# Designing a minibinder for a fasciclin domain-containing protein

Target, from Leeuwenhoekiella: MKKIYNYLFLLILLISLGCSEDEAINVDLSQFESITERFPYADLTTNIAYDYYELLYSFDTPGNEELIVSEGSLCVNASNTDACIESFNMLETPFGFAGSCLPSYCFLYIKFQHGDNNTILNTPEQLLTFLGTIDTRSEAILWANANGYFHSLDIKEIGAIKATDDHFELLVSELVSGCLPYQSDQVHLRIDADGKITELDRAVYSYAKNSCI

Starting binder, 69 residues: MKHFDIFEYDEAIKKGELYVDDDGRLRFPKDFYDEEDLALFDDLEDDGNGFVTVPLEEYGEVIRENFLR

Predicted starting complex, target first:
Amino acid sequence: MKKIYNYLFLLILLISLGCSEDEAINVDLSQFESITERFPYADLTTNIAYDYYELLYSFDTPGNEELIVSEGSLCVNASNTDACIESFNMLETPFGFAGSCLPSYCFLYIKFQHGDNNTILNTPEQLLTFLGTIDTRSEAILWANANGYFHSLDIKEIGAIKATDDHFELLVSELVSGCLPYQSDQVHLRIDADGKITELDRAVYSYAKNSCI
Amino acid sequence: MKHFDIFEYDEAIKKGELYVDDDGRLRFPKDFYDEEDLALFDDLEDDGNGFVTVPLEEYGEVIRENFLR
Repeated sequence: MKKIYNYLFLLILLISLGCSEDEAINVDLSQFESITERFPYADLTTNIAYDYYELLYSFDTPGNEELIVSEGSLCVNASNTDACIESFNMLETPFGFAGSCLPSYCFLYIKFQHGDNNTILNTPEQLLTFLGTIDTRSEAILWANANGYFHSLDIKEIGAIKATDDHFELLVSELVSGCLPYQSDQVHLRIDADGKITELDRAVYSYAKNSCI
Repeated sequence: MKHFDIFEYDEAIKKGELYVDDDGRLRFPKDFYDEEDLALFDDLEDDGNGFVTVPLEEYGEVIRENFLR
């Protein structure tokens, strides 16, 4: 019974993998750390002068949001503190620079305040300007998400990061095709300090000829 | 509105719960969306066993107009 169980287990694993024609990425997983947080964005180091900012996650409608991280003191250098706070609280955006839910529209964005200026940062270009140098794990992972890459909390092969002296490497997922076929890929990324993303390797992760999201 | 990520789609596909049927309808678990979102589909069929189908063209239109910007 143990031998039969082991062969059946191996057969089930082979069936699960046998839908792909591409080889898996050949990387040393022991050099990577699993990404275990949904929003691992607590350590952002901007080079832009600010008084206050919030990183927010929106769930399709204004006012249905989660505060991910905030830094600084709101409106401390504003000419009119009450007007500055009111203006900041009224900031709204219908889209952001990154998202992590499909097919629903969820997005990340920044409310930013400095002096008398309140603004929304909601594009990848604005995010990169805000981050400046990609020099923390939080920044590298956020920048990957802003470029259409997703990390798993449970599967290291598509949810991991390695920091080196001068760049980051990520193992992430990308949606290649949403419908007929459904395909997502495992992607090995390099992210340089200036935000340049280089794909080092790619393999099919999931494929279903007759499916859609 | 129900919120889930791409990896929940991978699970549903592996279980055979998410596919386009022979009639060109997308079949998916009813609990992918709440009742308000399901009501956006005009031609929704419910099998009474936790699954629904919608014509694939209508599914794409509703998703694009209501969930993707």

The target site combines strand residues, including Ser173, Tyr182, Ser184, Tyr205 and Ser206, with loops around Phe59, Cys101 to Cys106, Phe150 to Ile158, and Asn210 to Ile213. All structures and outcomes here are computed predictions, with no affinity measurements behind them. Each mutant is built from and compared with the reference, the best design so far.

## The first helix and the target's Cys212 loop

What does p.Phe7His do in the binder's first helix? It scores far below the reference. Phe7 rests against the target's Phe150, His151, Ser152, Ile158 and Ser173, whereas the histidine mutant has no reliable predicted pose. A smaller, more polar ring probably suits this partly hydrophobic pocket poorly.

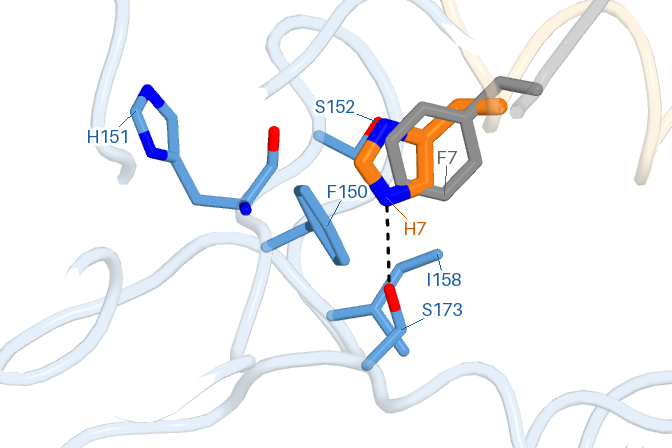
The p.Phe7His change near target Phe150, His151 and Ile158, with the old side chain gray, the new one orange and target residues blue. Dashes in these pictures mark polar contacts in a single prediction; some don't hold up in repeat predictions, and the text doesn't count them.

How does p.Leu56Asp fare in the third helix? This mutant falls far below the reference. The binder's Leu56 touches target Cys212, and with aspartate the complex cannot be modelled confidently. A carboxylate is costly to shield from water, so it is likely a poor substitute at a nonpolar contact.

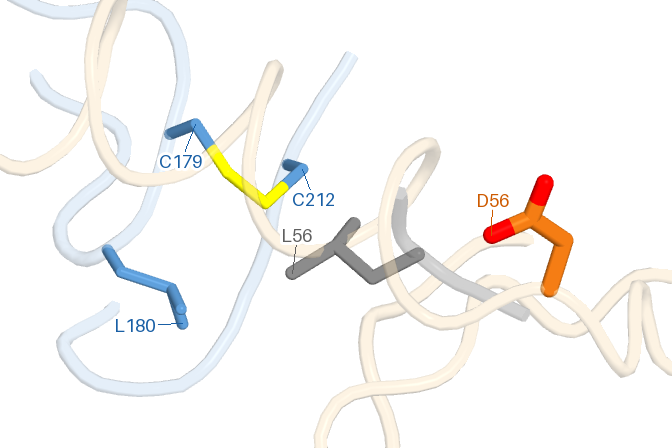
The p.Leu56Asp mutant laid onto the earlier pose, beside target Cys179, Leu180 and Cys212.

Back in the first helix, what comes of p.Phe7Ser? It scores far below the reference, with no dependable pose. Serine is small and polar, and would presumably leave empty much of the space that the binder's ring fills between target Phe150 and Ile158.

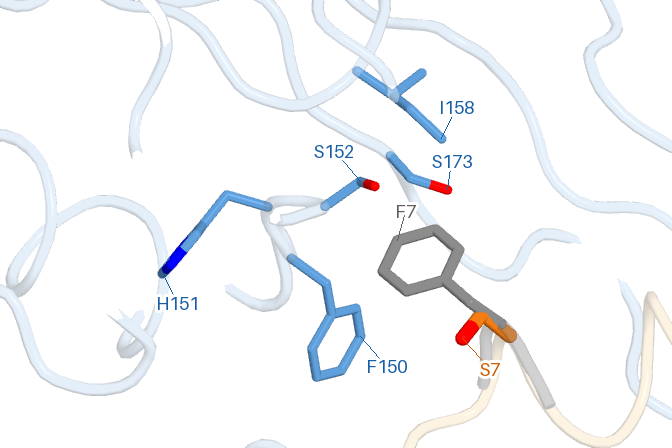
The p.Phe7Ser change with target Phe150, His151, Ser152, Ile158 and Ser173.

## The first helix and its approach

What happens with p.Asp5Leu, just before the first helix? The mutant scores below the reference, and its placement is uncertain. The binder's Asp5 only grazes target Ser100 and Cys101, so contacts do not explain the drop. Aspartate often stabilizes the start of a helix, a job leucine may be unable to do.

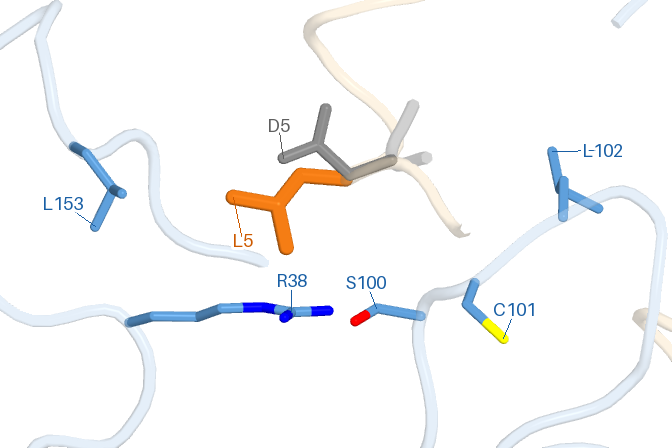
The p.Asp5Leu change near target Ser100, Cys101 and Leu102.

Does p.Asp10Glu, one methylene longer, make a difference? It scores above the reference and takes its place. The binder's Asp10 hydrogen-bonds to target Tyr182 and Ser206. Glu10 keeps the Tyr182 bond, bonds to Ser184 and now packs against Ser206, so the extra reach seems to suit this cluster of hydroxyls.

The pose also shifts. Binder Asp37 meets target Pro103 and binder Leu56 meets target Leu180, while binder Phe67 leaves target Ser104. The gain may therefore extend beyond position 10.

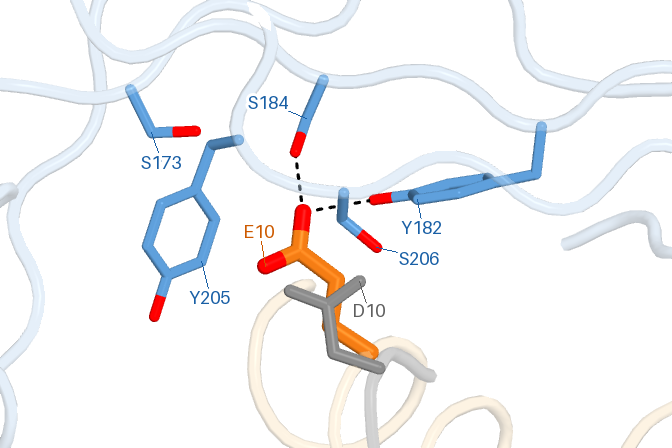
The p.Asp10Glu change among target Tyr182, Ser184 and Ser206.

## Around the target's Pro103

What follows from p.Tyr33Asp/p.Ile63Tyr, in a loop and the third helix? The pair scores below the reference. Binder Tyr33 lies against target Leu102 and Pro103, but Asp33 retains only Pro103. Binder residue 63 trades Pro103 for Leu102, and the binder's N-terminal end finds new partners. Weaker nonpolar cover of this loop is a plausible cause, though neither change can be blamed alone.

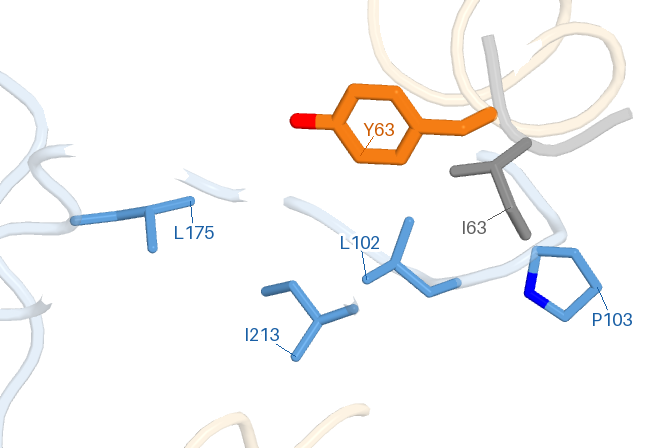
The p.Ile63Tyr change near target Leu102, Pro103, Leu175 and Ile213.

What about reversing a charge in the second helix with p.Asp37Arg? It scores about level with the reference and is not kept. Binder Asp37 touches target Pro103, while Arg37 has no lasting partner. Elsewhere, binder Phe67 reaches Pro103 and binder His3 hydrogen-bonds to target Asp60. The Asp37 contact appears replaceable.

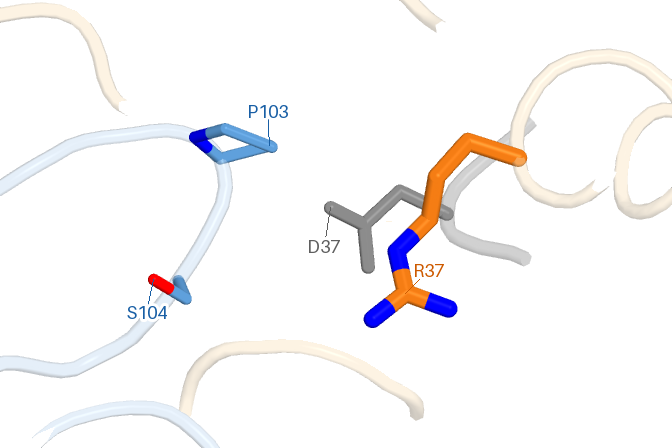
The p.Asp37Arg change with target Pro103 and Ser104.

Where does p.Asn66Ile, in the third helix, land? Its score is below the reference. Binder Asn66 skims target Pro103, Ser104 and Tyr105, and isoleucine makes no consistent contact. Binder Asp37 also loses Pro103, but it does so harmlessly in p.Asp37Arg, so the contacts offer little explanation. The added hydrophobic surface seems to find nothing to cover.

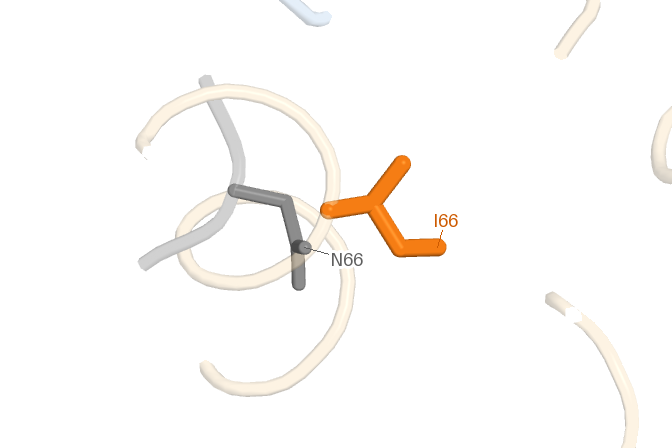
The p.Asn66Ile change, with the old binder laid onto the new pose and no target residue near enough to draw.

## The target's Cys212 and Leu175

What is the effect of p.Leu26Arg in the binder's second strand? The score is essentially unchanged, and the reference stays. Leu26 hardly reaches target Cys212, whereas Arg26 hydrogen-bonds to its backbone. The pose moves, and binder Val20 loses its packing against target Asn210. Such losses may offset the new bond.

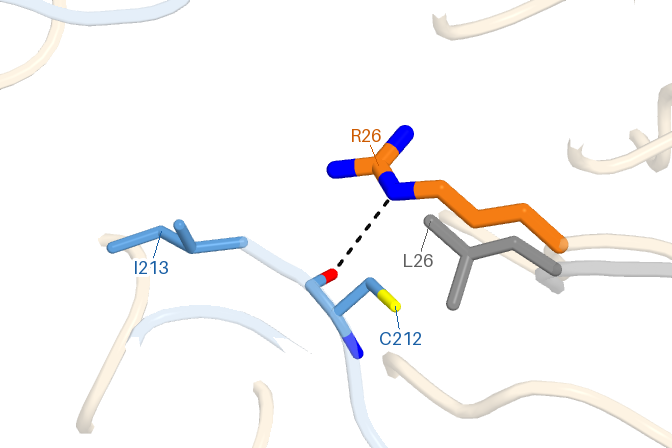
The p.Leu26Arg change beside target Cys212 and Ile213.

How does the first helix take p.Ile6Met? The mutant scores on a par with the reference and is set aside. Binder Ile6 contacts target Leu175, and the longer, flexible methionine holds that contact while extending to Phe150. Either hydrophobic side chain appears adequate.

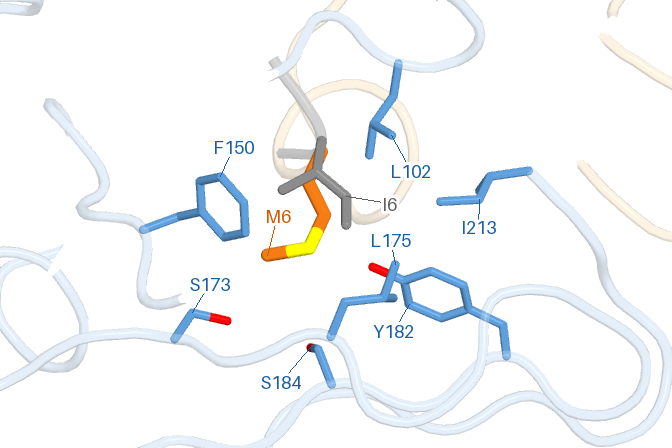
The p.Ile6Met change near target Leu102, Phe150 and Leu175.

And p.Ile6Ala at the same position? This one scores below the reference. Binder Ala6 loses target Leu175 and only brushes Leu102 and Tyr182, and the pose shifts. Taken with the methionine mutant, this suggests that position 6 needs enough nonpolar bulk to span the gap.

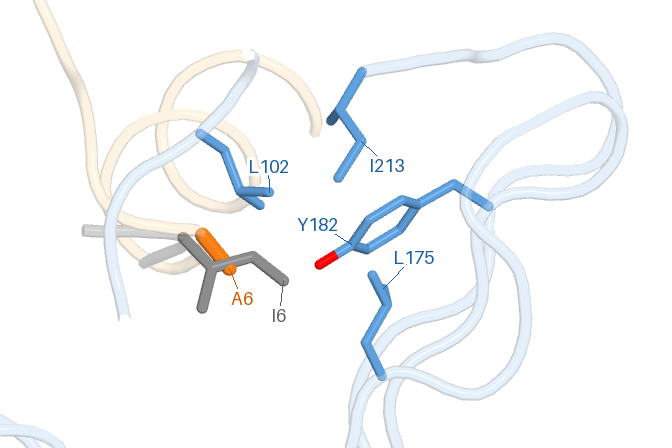
The p.Ile6Ala change with target Leu102, Leu175, Tyr182 and Ile213.

## The Pro103 loop and the strand face

What does removing a hydroxyl with p.Tyr33Phe do? It scores above the reference, and Phe33 is carried forward alongside Glu10. The binder's ring gives up target Leu102 but stays on Pro103. In the shifted pose, binder Phe67 joins it there, and binder Phe4 forms a backbone hydrogen bond with Leu102.

Aromatic rings stack well on proline, and a ring without a hydroxyl may settle more easily here. The same new contacts appear in p.Asp37Arg without benefit, however, so they cannot fully account for the gain.

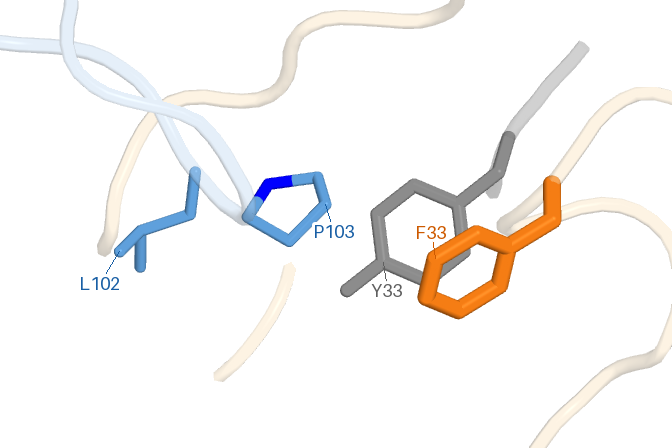
The p.Tyr33Phe change beside target Leu102 and Pro103.

How does p.Glu10Tyr turn out in the first helix? It scores far below the reference and yields no trustworthy pose. Binder Glu10 hydrogen-bonds to target Tyr182 and Ser184. Both acids tried here can accept bonds from the target's hydroxyls, whereas a bulky, neutral ring probably cannot fit the same arrangement.

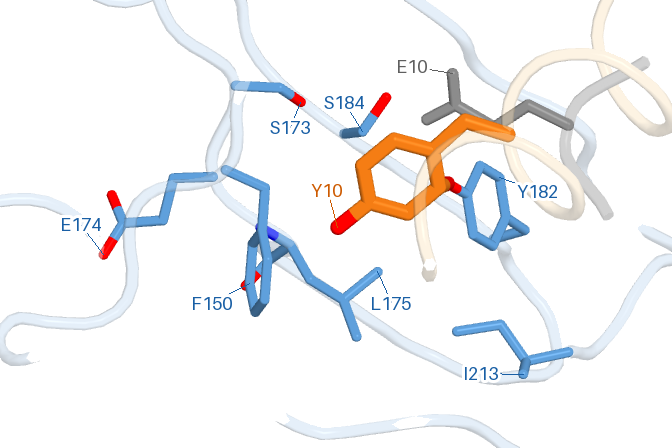
The p.Glu10Tyr change near target Phe150, Leu175, Tyr182 and Ser184.

## The Phe150 pocket

What does an amide do here, in p.Phe7Asn? The score drops far below the reference, and no convincing complex emerges. Asparagine could in principle bond to target Ser152 or Ser173, but it lacks the broad nonpolar face that binder Phe7 presents to Phe150 and Ile158.

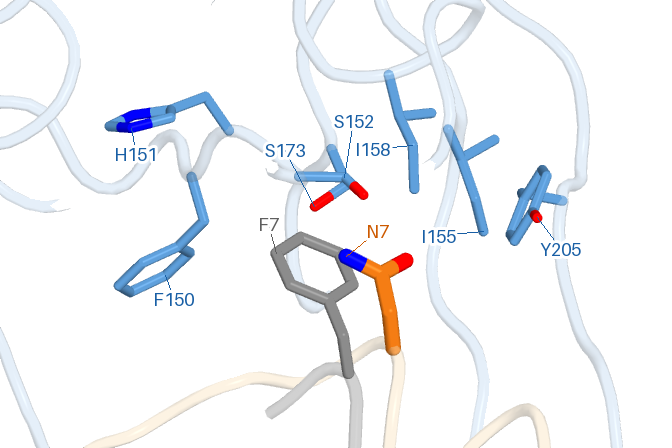
The p.Phe7Asn change with target Phe150, Ser152, Ile158 and Ser173.

What results from p.Phe7Arg/p.Val20Leu, in the first helix and first strand? Together they score far below the reference, leaving the pose unresolved. Arginine replaces the binder's pocket ring with a charge. Leucine enlarges Val20, which packs against target Leu180 and Asn210 and pairs with the Asn210 backbone. The other position 7 mutants make arginine the likelier culprit, but leucine is never tested alone.

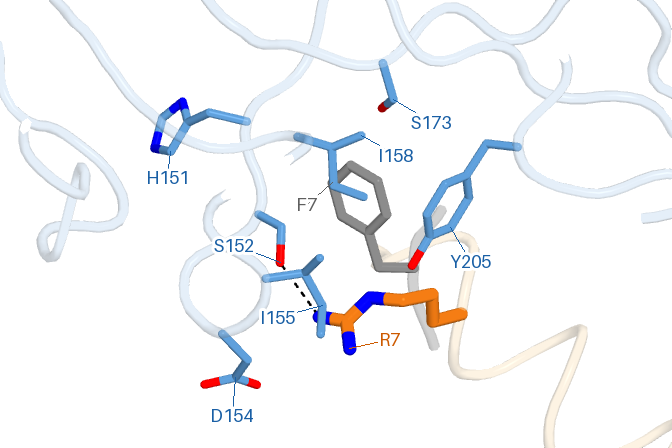
The p.Phe7Arg change near target His151, Ser152, Asp154 and Ile158.

## The binder's N-terminal loop and strands

How does p.His3Val/p.Tyr19Ser, in the opening loop and first strand, compare? It comes in far below the reference. Binder His3 lies against target Phe59, Cys101 and Cys106, while Val3 reaches only Cys101. Binder residue 19 sits at the fringe of target Asn210 and Ser211 before and after. Lost packing at position 3 is the visible difference, although removing Tyr19 could also unsettle the binder's own fold.

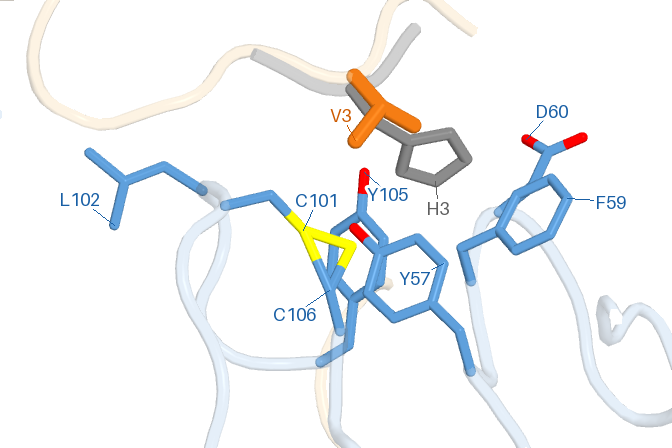
The p.His3Val change near target Phe59, Cys101 and Cys106.

What does p.Phe4His/p.Leu26Lys do in the opening loop and second strand? It scores far above the reference, and both changes are kept. Binder His4 preserves the backbone hydrogen bond to target Leu102. Where Leu26 scarcely meets the target, Lys26 packs on Cys212 and hydrogen-bonds to the backbone of Cys212 and Ile213. Binder Glu10 also gains target Tyr205, and binder Val20 gains Cys212.

Lysine's positive amine suits backbone oxygens at the end of the target chain. Yet arginine at 26 brings no gain on an earlier reference, and neither change is tested separately, so the credit belongs to the pair.

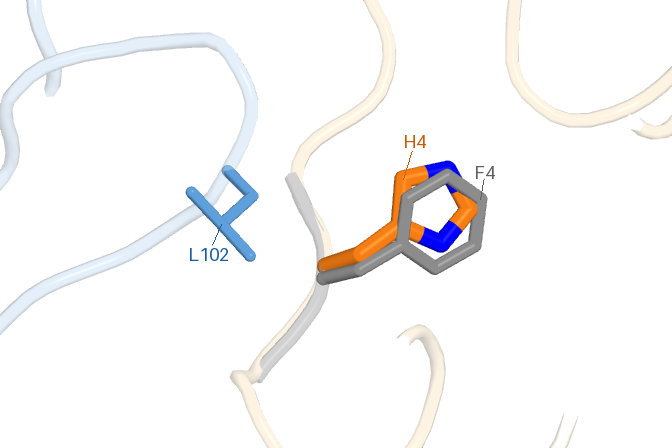
The p.Phe4His change beside target Leu102.

## The resulting design

The best design carries p.Phe4His/p.Asp10Glu/p.Leu26Lys/p.Tyr33Phe. It scores far above the starting binder, and its interface is predicted with confidence.

Its sequence: MKHHDIFEYEEAIKKGELYVDDDGRKRFPKDFFDEEDLALFDDLEDDGNGFVTVPLEEYGEVIRENFLR

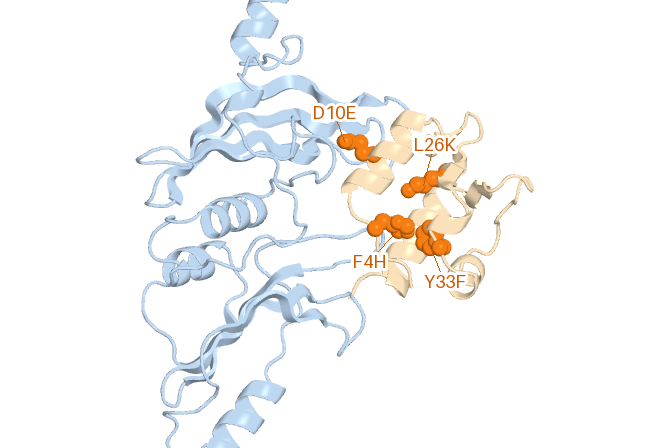
The whole final complex, with the target pale blue, the binder pale orange and side chains that differ from the start as orange spheres.

## What this target wants

The predictions favor a first helix that presents phenylalanine at binder position 7 to the target's Phe150 and Ile158 pocket, and glutamate at 10 to target Tyr182 and Ser184. Binder position 6 needs a sizeable hydrophobic side chain, such as isoleucine or methionine.

On one flank, the models favor nonpolar cover of target Pro103 by binder Phe33, supported by Ile63 and Phe67, with binder His3 against target Phe59, Cys101 and Cys106. On the other, they favor binder Leu56 against target Cys212 and binder Val20 paired with the target's Asn210 backbone. Binder Lys26, reaching target Cys212 and Ile213, is favored in combination with His4.

The predictions argue against polar replacements at binder position 7, tyrosine at 10, alanine at 6 and aspartate at 56. They also discourage replacing the lightly engaged Asp5 and Asn66 with hydrophobic side chains.